A tyrosine on a strand of the target, a DUF3303 domain-containing protein from a Chloroflexia bacterium, was the most distinctive residue of the site. Nearby lay a loop proline and a helical stretch mixing hydrophobic and acidic side chains. The binder was an antibody Fv, numbered here sequentially along each chain. All structures and outcomes described were model predictions, untested by experiment.

Target sequence: MTSVHDQQTNPRMQAAVAEWQALILAHYPSTTFIVGGAEDPEGVYVQAVVDVDDPDEVAEVFIDRMIDLQVEDGLPIYVVPVRTPERRAALRQRQAAARTISV

Starting design: VH: QVQLVQSGAEVKKPGASVKVSCKASGYTFTVNFMNWVRQATGQGLEWMGGMFDPVGIKGYAQKFQGRVTMTTNTAISTAYMELSSLRSEDTAVYYCVRLRIEKEDGKVVRSLDPWGQGTLVTVSS VL: QSVLTQPPSASGTPGQRVTISCSGSSSNIGSNGVSWYQQLPGTAPKLLIYSNNYRHSGVPDRFSGSKSGTSASLAIGGLQSEDEADYYCAAKDKSRPLLVVFGGGTRLTVL

The two are predicted to dock like this:
Amino acid sequence: MTSVHDQQTNPRMQAAVAEWQALILAHYPSTTFIVGGAEDPEGVYVQAVVDVDDPDEVAEVFIDRMIDLQVEDGLPIYVVPVRTPERRAALRQRQAAARTISV
Amino acid sequence: QVQLVQSGAEVKKPGASVKVSCKASGYTFTVNFMNWVRQATGQGLEWMGGMFDPVGIKGYAQKFQGRVTMTTNTAISTAYMELSSLRSEDTAVYYCVRLRIEKEDGKVVRSLDPWGQGTLVTVSS
Amino acid sequence: QSVLTQPPSASGTPGQRVTISCSGSSSNIGSNGVSWYQQLPGTAPKLLIYSNNYRHSGVPDRFSGSKSGTSASLAIGGLQSEDEADYYCAAKDKSRPLLVVFGGGTRLTVL
């Protein structure tokens, strides 16, 4: 088991990150990425900032393959789709309005 | 060794919500694929949804989309399933079950193991 | 309606061999391994078979599984009275993220 810094420089990890970025961009061309490490659990996290209402729908593109490759290759890589800041703010406003609506 | 222990039986009125908990022991709850399956009396098994941690990705069966929420508290190794707007047909035993994914004979294999003991939720007026 | 199709019932006498079928599609059984579960009355299901034909630890070798195309089969040889239970097949389905689909279940009666 190597540290997060060692994993980020690992050529297999770097190739995996690049492959997942390309796959997501092929389906969501405006996606931006934040790649970094974390400790709980230890690994490389690829945060995909996607302009969608439901980030879990992005997972159709990658989740089953990501899990299979983690198991096959032993690479602690985690792809995390998230909303753009604009979409996140709009959702909070809709949720606040829903909670204040009368019976 | 690995165990899933669920919260106790619940009686609810139509329109209410129920939140069932599922506590895991015998492993570290940091990478986990927990699923929820229900079974009405005399009926078959019905997959409700699942959640993959630490990514937090959820997949819900279309039948429950909009009424079900699955969450986890990793600090206490506990998964939750909340079902809202309950109706009488929601009366069922609710199971949590871990999806195991492992490499065996050079390929990735999947199985639902272990199962929680089940939580009876009764919805009656 | 269950996504995977199983006969609703099956029966046999002690010592016989019984098979339970499970029919699916290219998006589930055709693309993924099949698992089988035994449910005794009043209990949670228990894993019997996974990845089409692998027996779970502690499962007697008279239980066996197979898959051909989009169909799978559970065979129980040397049938015993304790085998009277409901049996479910399951598989991952690639049509939605994380989706697992079940058969409608087969009630096995030992006569």

Each trial was compared with the parent sequence, meaning the best design up to that point.

The first trial combined heavy-chain Pro54 to Phe with light-chain Pro97 to Val. Pro54, in CDR-H2, had rested against target Pro41 and Tyr78, and Pro97, in CDR-L3, against target Ala59 and Glu60. With both substitutions present, the binder's hold was predicted to loosen. No reliable pose emerged. Removing the prolines may have relaxed both loops, but their effects could not be separated.

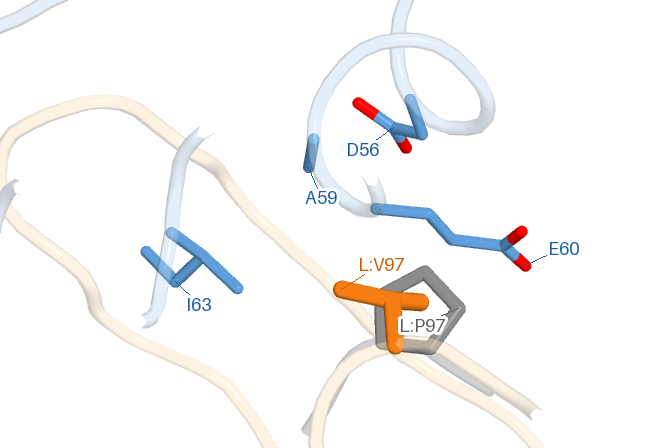
Light-chain Pro97 to Val near target Ala59, Glu60 and Ile63, with the old side chain gray, the new one orange and target residues blue. In every panel, a dashed line is a polar contact in that particular model; the discussion ignores those that don't recur across predictions.

Heavy-chain Pro54 to Ser then altered the contact with target Pro41 and Tyr78 on its own. Relative to the parent sequence, predicted binding deteriorated. The complex again could not be placed with confidence. A small, polar serine probably covered these two rings poorly.

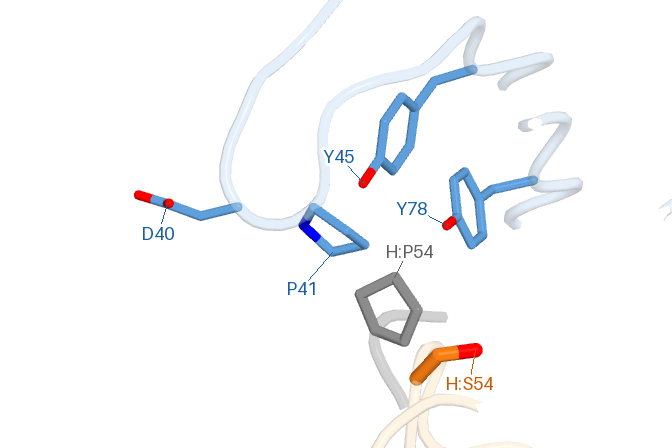
Heavy-chain Pro54 to Ser beside target Pro41, Tyr45 and Tyr78.

The next trial paired heavy-chain Phe52 to Tyr with Ile57 to Phe, both in CDR-H2. Phe52 had lain against target Ile63, Met66 and Ile67, and Ile57 against Ala59 and Phe62. The computed outcome was a gain in binding. Tyr52 kept the hydrophobic contacts and added a hydrogen bond to target Gln70, while Phe57 spread across Ala59, Glu60 and Ile63. Heavy-chain Val55 also reached target Met66, and the backbone of light-chain Leu98 hydrogen-bonded to target Asp64. Either the added hydroxyl or the broader ring could have helped, and both substitutions were carried forward.

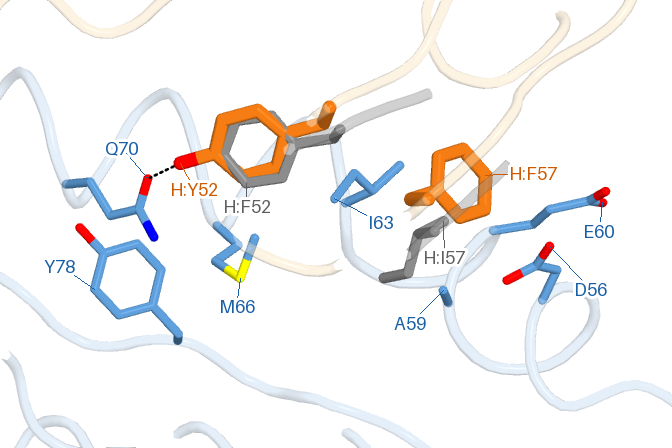
Heavy-chain Phe52 to Tyr and Ile57 to Phe with target Ala59, Ile63, Met66 and Gln70.

Heavy-chain Tyr52 to Gln was tried with light-chain Leu98 to Val. Tyr52 had spanned target Ile63, Met66, Ile67 and Gln70, while Leu98 had touched Ile63 and bonded through its backbone to Asp64. With this pair, engagement was expected to be severely impaired. No dependable pose was obtained, but losing a ring and shortening a leucine plausibly uncovered the hydrophobic surface around target Ile63.

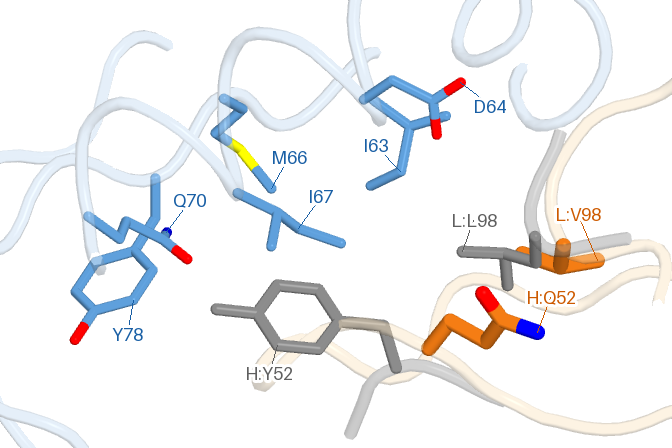
Heavy-chain Tyr52 to Gln and light-chain Leu98 to Val around target Ile63, Asp64, Met66 and Gln70.

Heavy-chain Phe57 to Leu accompanied Lys103 to Asn, in CDR-H3. The phenylalanine had covered target Ala59, Glu60 and Ile63, and the lysine had hydrogen-bonded to the backbone of target Glu72 and leaned on that residue. The modelled grip on the target loosened greatly. The binder's position was uncertain, so any explanation was tentative: leucine offered less surface, and asparagine lacked both the reach and the charge of lysine.

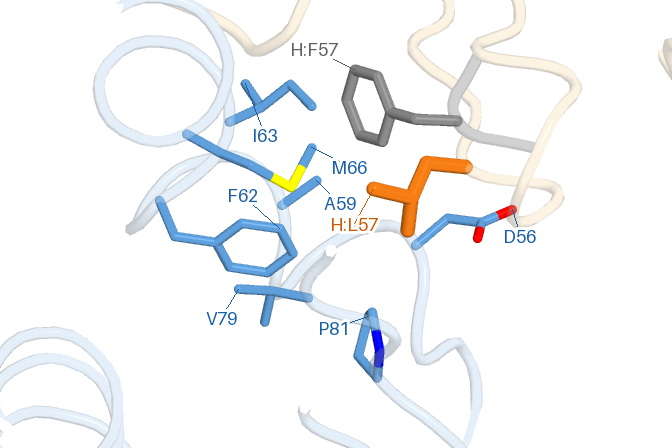
Heavy-chain Phe57 to Leu near target Ala59, Phe62 and Ile63.

Heavy-chain Arg110 to Thr replaced a CDR-H3 residue that had formed a salt bridge with target Asp68. Against the parent sequence, computed binding declined. Thr110 made no lasting contact. The light chain also shifted, with Arg96 pairing with target Glu60 and Pro97 meeting Ile63, while Lys92 and Leu98 lost packing against Asp64 and Ile63, respectively. This single substitution suggested that the acidic helix favored a long, positively charged partner here.

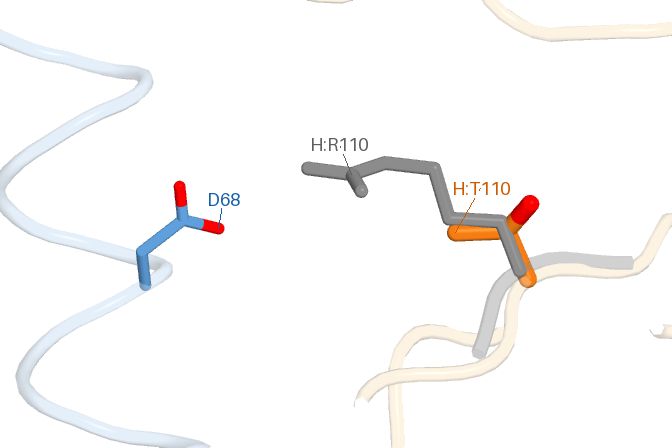
Heavy-chain Arg110 to Thr opposite target Asp68.

Heavy-chain Pro54 to Ser was revisited together with Phe57 to Ile, changing the residues over target Pro41 and Tyr78 and over Ala59, Glu60 and Ile63. The predicted result was a loss of binding. Ser54 had no stable partner, Ile57 touched target Ala59, Phe62 and Ile63, and heavy-chain Val55 left Met66. Serine had already been unfavorable alone, so the cost of removing the phenylalanine remained unclear.

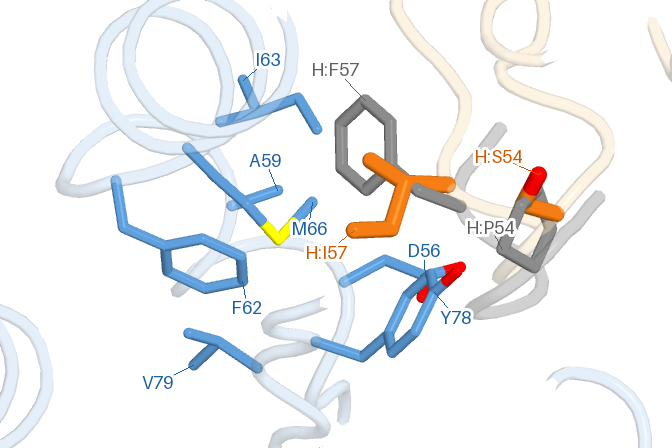
Heavy-chain Phe57 to Ile and Pro54 to Ser with target Ala59, Phe62, Ile63 and Tyr78.

Another trial joined heavy-chain Tyr52 to Val with Pro54 to Phe. Tyr52 had packed along the target helix and bonded to Gln70, and Pro54 had met Pro41 and Tyr78. Once the binder took on both, its modelled engagement was impaired. Val52 retained only target Ile63. Phe54 touched Pro41, Met66 and Tyr78, but heavy-chain Val55 lost the latter two. The new ring may have displaced its neighbor without making up for the missing tyrosine.

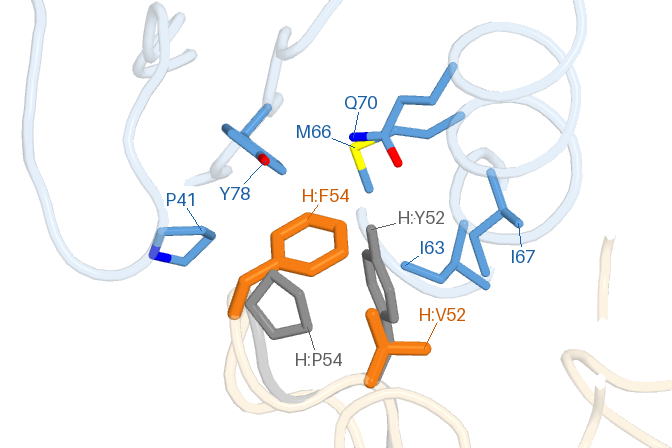
Heavy-chain Tyr52 to Val and Pro54 to Phe among target Pro41, Ile63, Met66 and Tyr78.

Heavy-chain Phe57 to Lys and Ile101 to Lys were introduced together. Phe57 had lain over target Ala59, Glu60 and Ile63, and Ile101, in CDR-H3, over Ile67 and Val71. With both lysines in place, the hold was predicted to weaken sharply. No credible arrangement was found. Despite the nearby acids, charged side chains probably suited these largely nonpolar contacts poorly.

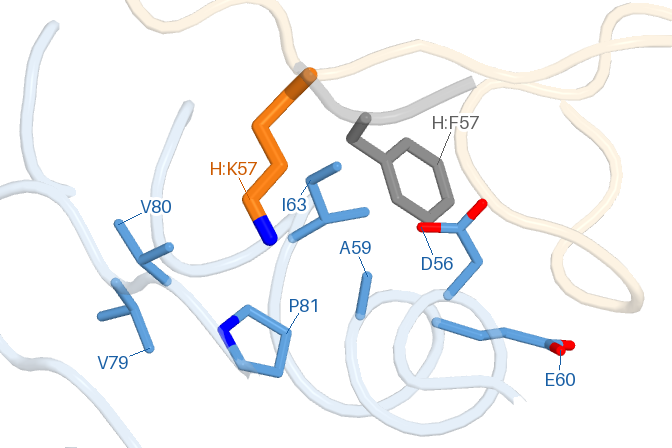
Heavy-chain Phe57 to Lys near target Asp56, Ala59, Glu60 and Ile63.

Heavy-chain Val55 to Ile enlarged a residue that had touched target Met66 and Tyr78. Compared with the parent sequence, predicted binding improved. Ile55 kept both contacts and extended to target Ile63 and Val80, while light-chain Pro97 replaced Leu98 against Ile63. The extra carbon appeared to fill space between helix and strand while preserving the branched shape of valine. This substitution was retained.

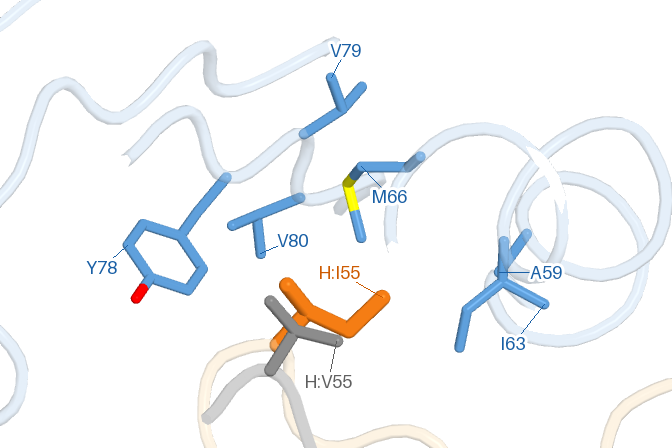
Heavy-chain Val55 to Ile among target Ile63, Met66, Tyr78 and Val80.

Heavy-chain Lys58 to Phe was combined with Ile101 to Arg. Lys58 had only grazed target Asp56, and Ile101 had rested on Ile67. The computed outcome was a large loss of binding. Phe58 found no consistent contact, whereas Arg101 stayed on target Ile67 and formed salt bridges with Asp64 and Asp68. Heavy-chain Tyr52 gained target Tyr78, and light-chain Pro97 lost Ile63. These contacts did not explain so large a decline, although partly burying the arginine or removing a charge near Asp56 could have been costly.

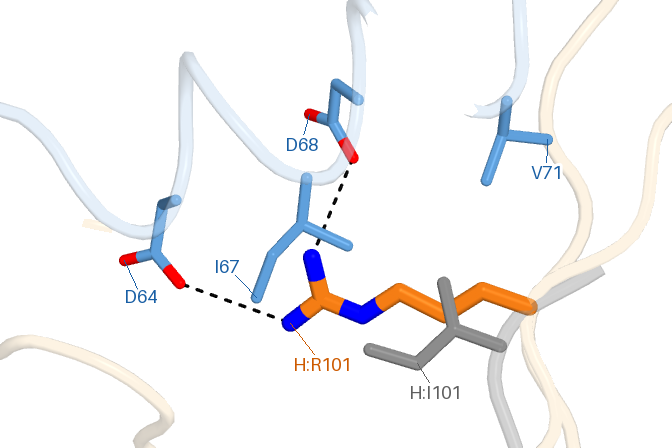
Heavy-chain Ile101 to Arg with target Asp64, Ile67, Asp68 and Val71.

Heavy-chain Thr30 to Arg, in CDR-H1, came with Pro54 to Val. Thr30 had made no persistent contact, while Pro54 still lay against target Pro41 and Tyr78. With these substitutions, engagement was expected to be enhanced. Arg30 hydrogen-bonded to the backbone of target Asp40 and lay along Pro41, and Val54 added Tyr45 to the proline's contacts. Heavy-chain Val31 regained target Pro41 and Tyr78, and the Lys58 backbone bonded to Asp56, although heavy-chain Ile55 and light-chain Lys92 lost some packing. Fuller coverage of the target loop probably contributed, and the pair entered the parent sequence with the credit undivided.

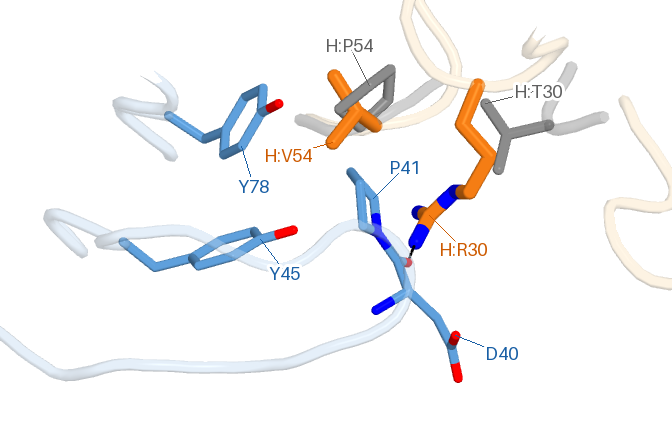
Heavy-chain Pro54 to Val and Thr30 to Arg beside target Asp40, Pro41, Tyr45 and Tyr78.

Heavy-chain Val31 to Glu was tested with Ile55 to Leu. Val31 had contacted target Pro41 and Tyr78, and Ile55 had contacted Ile63, Met66 and Val80. Given both changes, the modelled hold slackened markedly. Glu31 lost target Tyr78 and Leu55 lost Ile63. Heavy-chain Val54 also left Tyr45, and the polar links to target Asp56 and Glu60 disappeared, though light-chain Lys92 repacked against Asp64. An acid near target Asp40, the altered branching at position 55, or both may have been responsible.

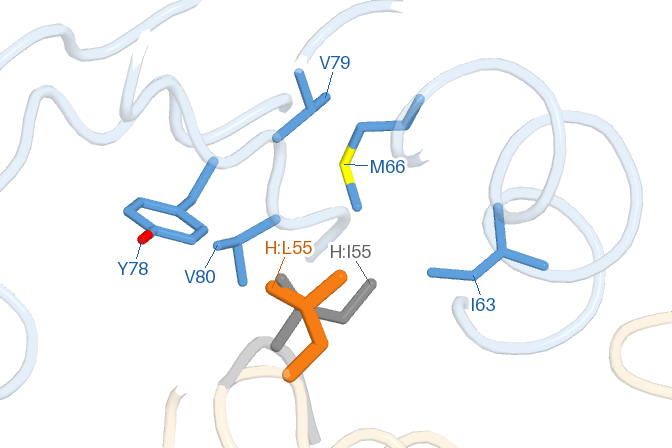
Heavy-chain Ile55 to Leu near target Ile63, Met66, Tyr78 and Val80.

Heavy-chain Ile101 to Val was paired with light-chain Val100 to Trp. Ile101 had touched target Ile67 and Val71, whereas Val100, in CDR-L3, had no regular contact. Relative to the parent sequence, computed binding strengthened. Val101 kept both partners, and Trp100 likewise made no stable target contact. Heavy-chain Val108 now met target Asp68, and Arg110 gained a salt bridge with Asp64 and a hydrogen bond to its backbone. Either substitution may have acted indirectly by resettling CDR-H3, and both were kept.

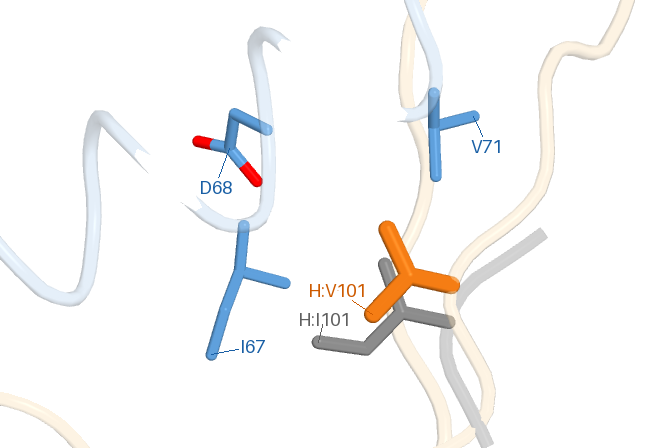
Heavy-chain Ile101 to Val with target Ile67, Asp68 and Val71.

Light-chain Arg96 to Lys exchanged a residue that had formed a salt bridge with target Glu60. The predicted outcome was no real change in binding. Lys96 made the same bridge, suggesting that either positive side chain served. The parent sequence kept its arginine.

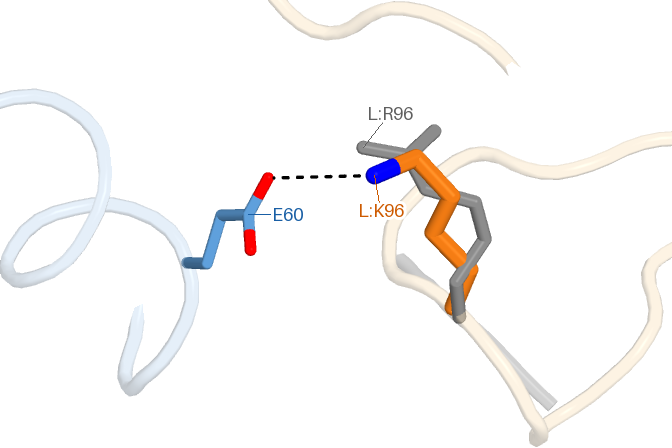
Light-chain Arg96 to Lys opposite target Glu60.

The best design overall carried heavy-chain Arg30, Tyr52, Val54, Ile55, Phe57 and Val101 with light-chain Trp100. Its interface was modelled with confidence, and its predicted binding was far better than that of the starting design.

Final design: VH: QVQLVQSGAEVKKPGASVKVSCKASGYTFRVNFMNWVRQATGQGLEWMGGMYDVIGFKGYAQKFQGRVTMTTNTAISTAYMELSSLRSEDTAVYYCVRLRVEKEDGKVVRSLDPWGQGTLVTVSS VL: QSVLTQPPSASGTPGQRVTISCSGSSSNIGSNGVSWYQQLPGTAPKLLIYSNNYRHSGVPDRFSGSKSGTSASLAIGGLQSEDEADYYCAAKDKSRPLLWVFGGGTRLTVL

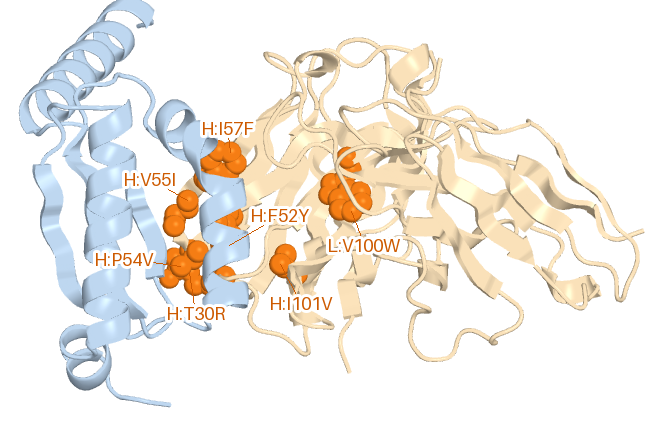
The whole final complex, with the target pale blue, the binder pale orange and side chains that differ from the start as orange spheres.

The predictions favored a hydrophobic center with positive charges around it. On the heavy chain, they favored tyrosine at 52 and phenylalanine at 57 over the helical surface around target Ile63, and isoleucine at 55 against Met66 and Val80. Compact nonpolar residues at 31 and 54 suited target Pro41 and Tyr78, as did one at 101 for Ile67 and Val71. At the edges, heavy-chain Arg30 and Lys103 reached the target backbone, while heavy-chain Lys58 and Arg110 and light-chain Lys92 and Arg96 paired with target Asp56, Glu60, Asp64 and Asp68.

The clearest substitutions to avoid, each unfavorable alone, were serine at heavy-chain 54 and threonine at 110. Designs that removed the ring at heavy-chain 52 or 57, or placed a charge at 31, 57 or 101, also had weaker predicted binding, although that evidence came only from paired substitutions.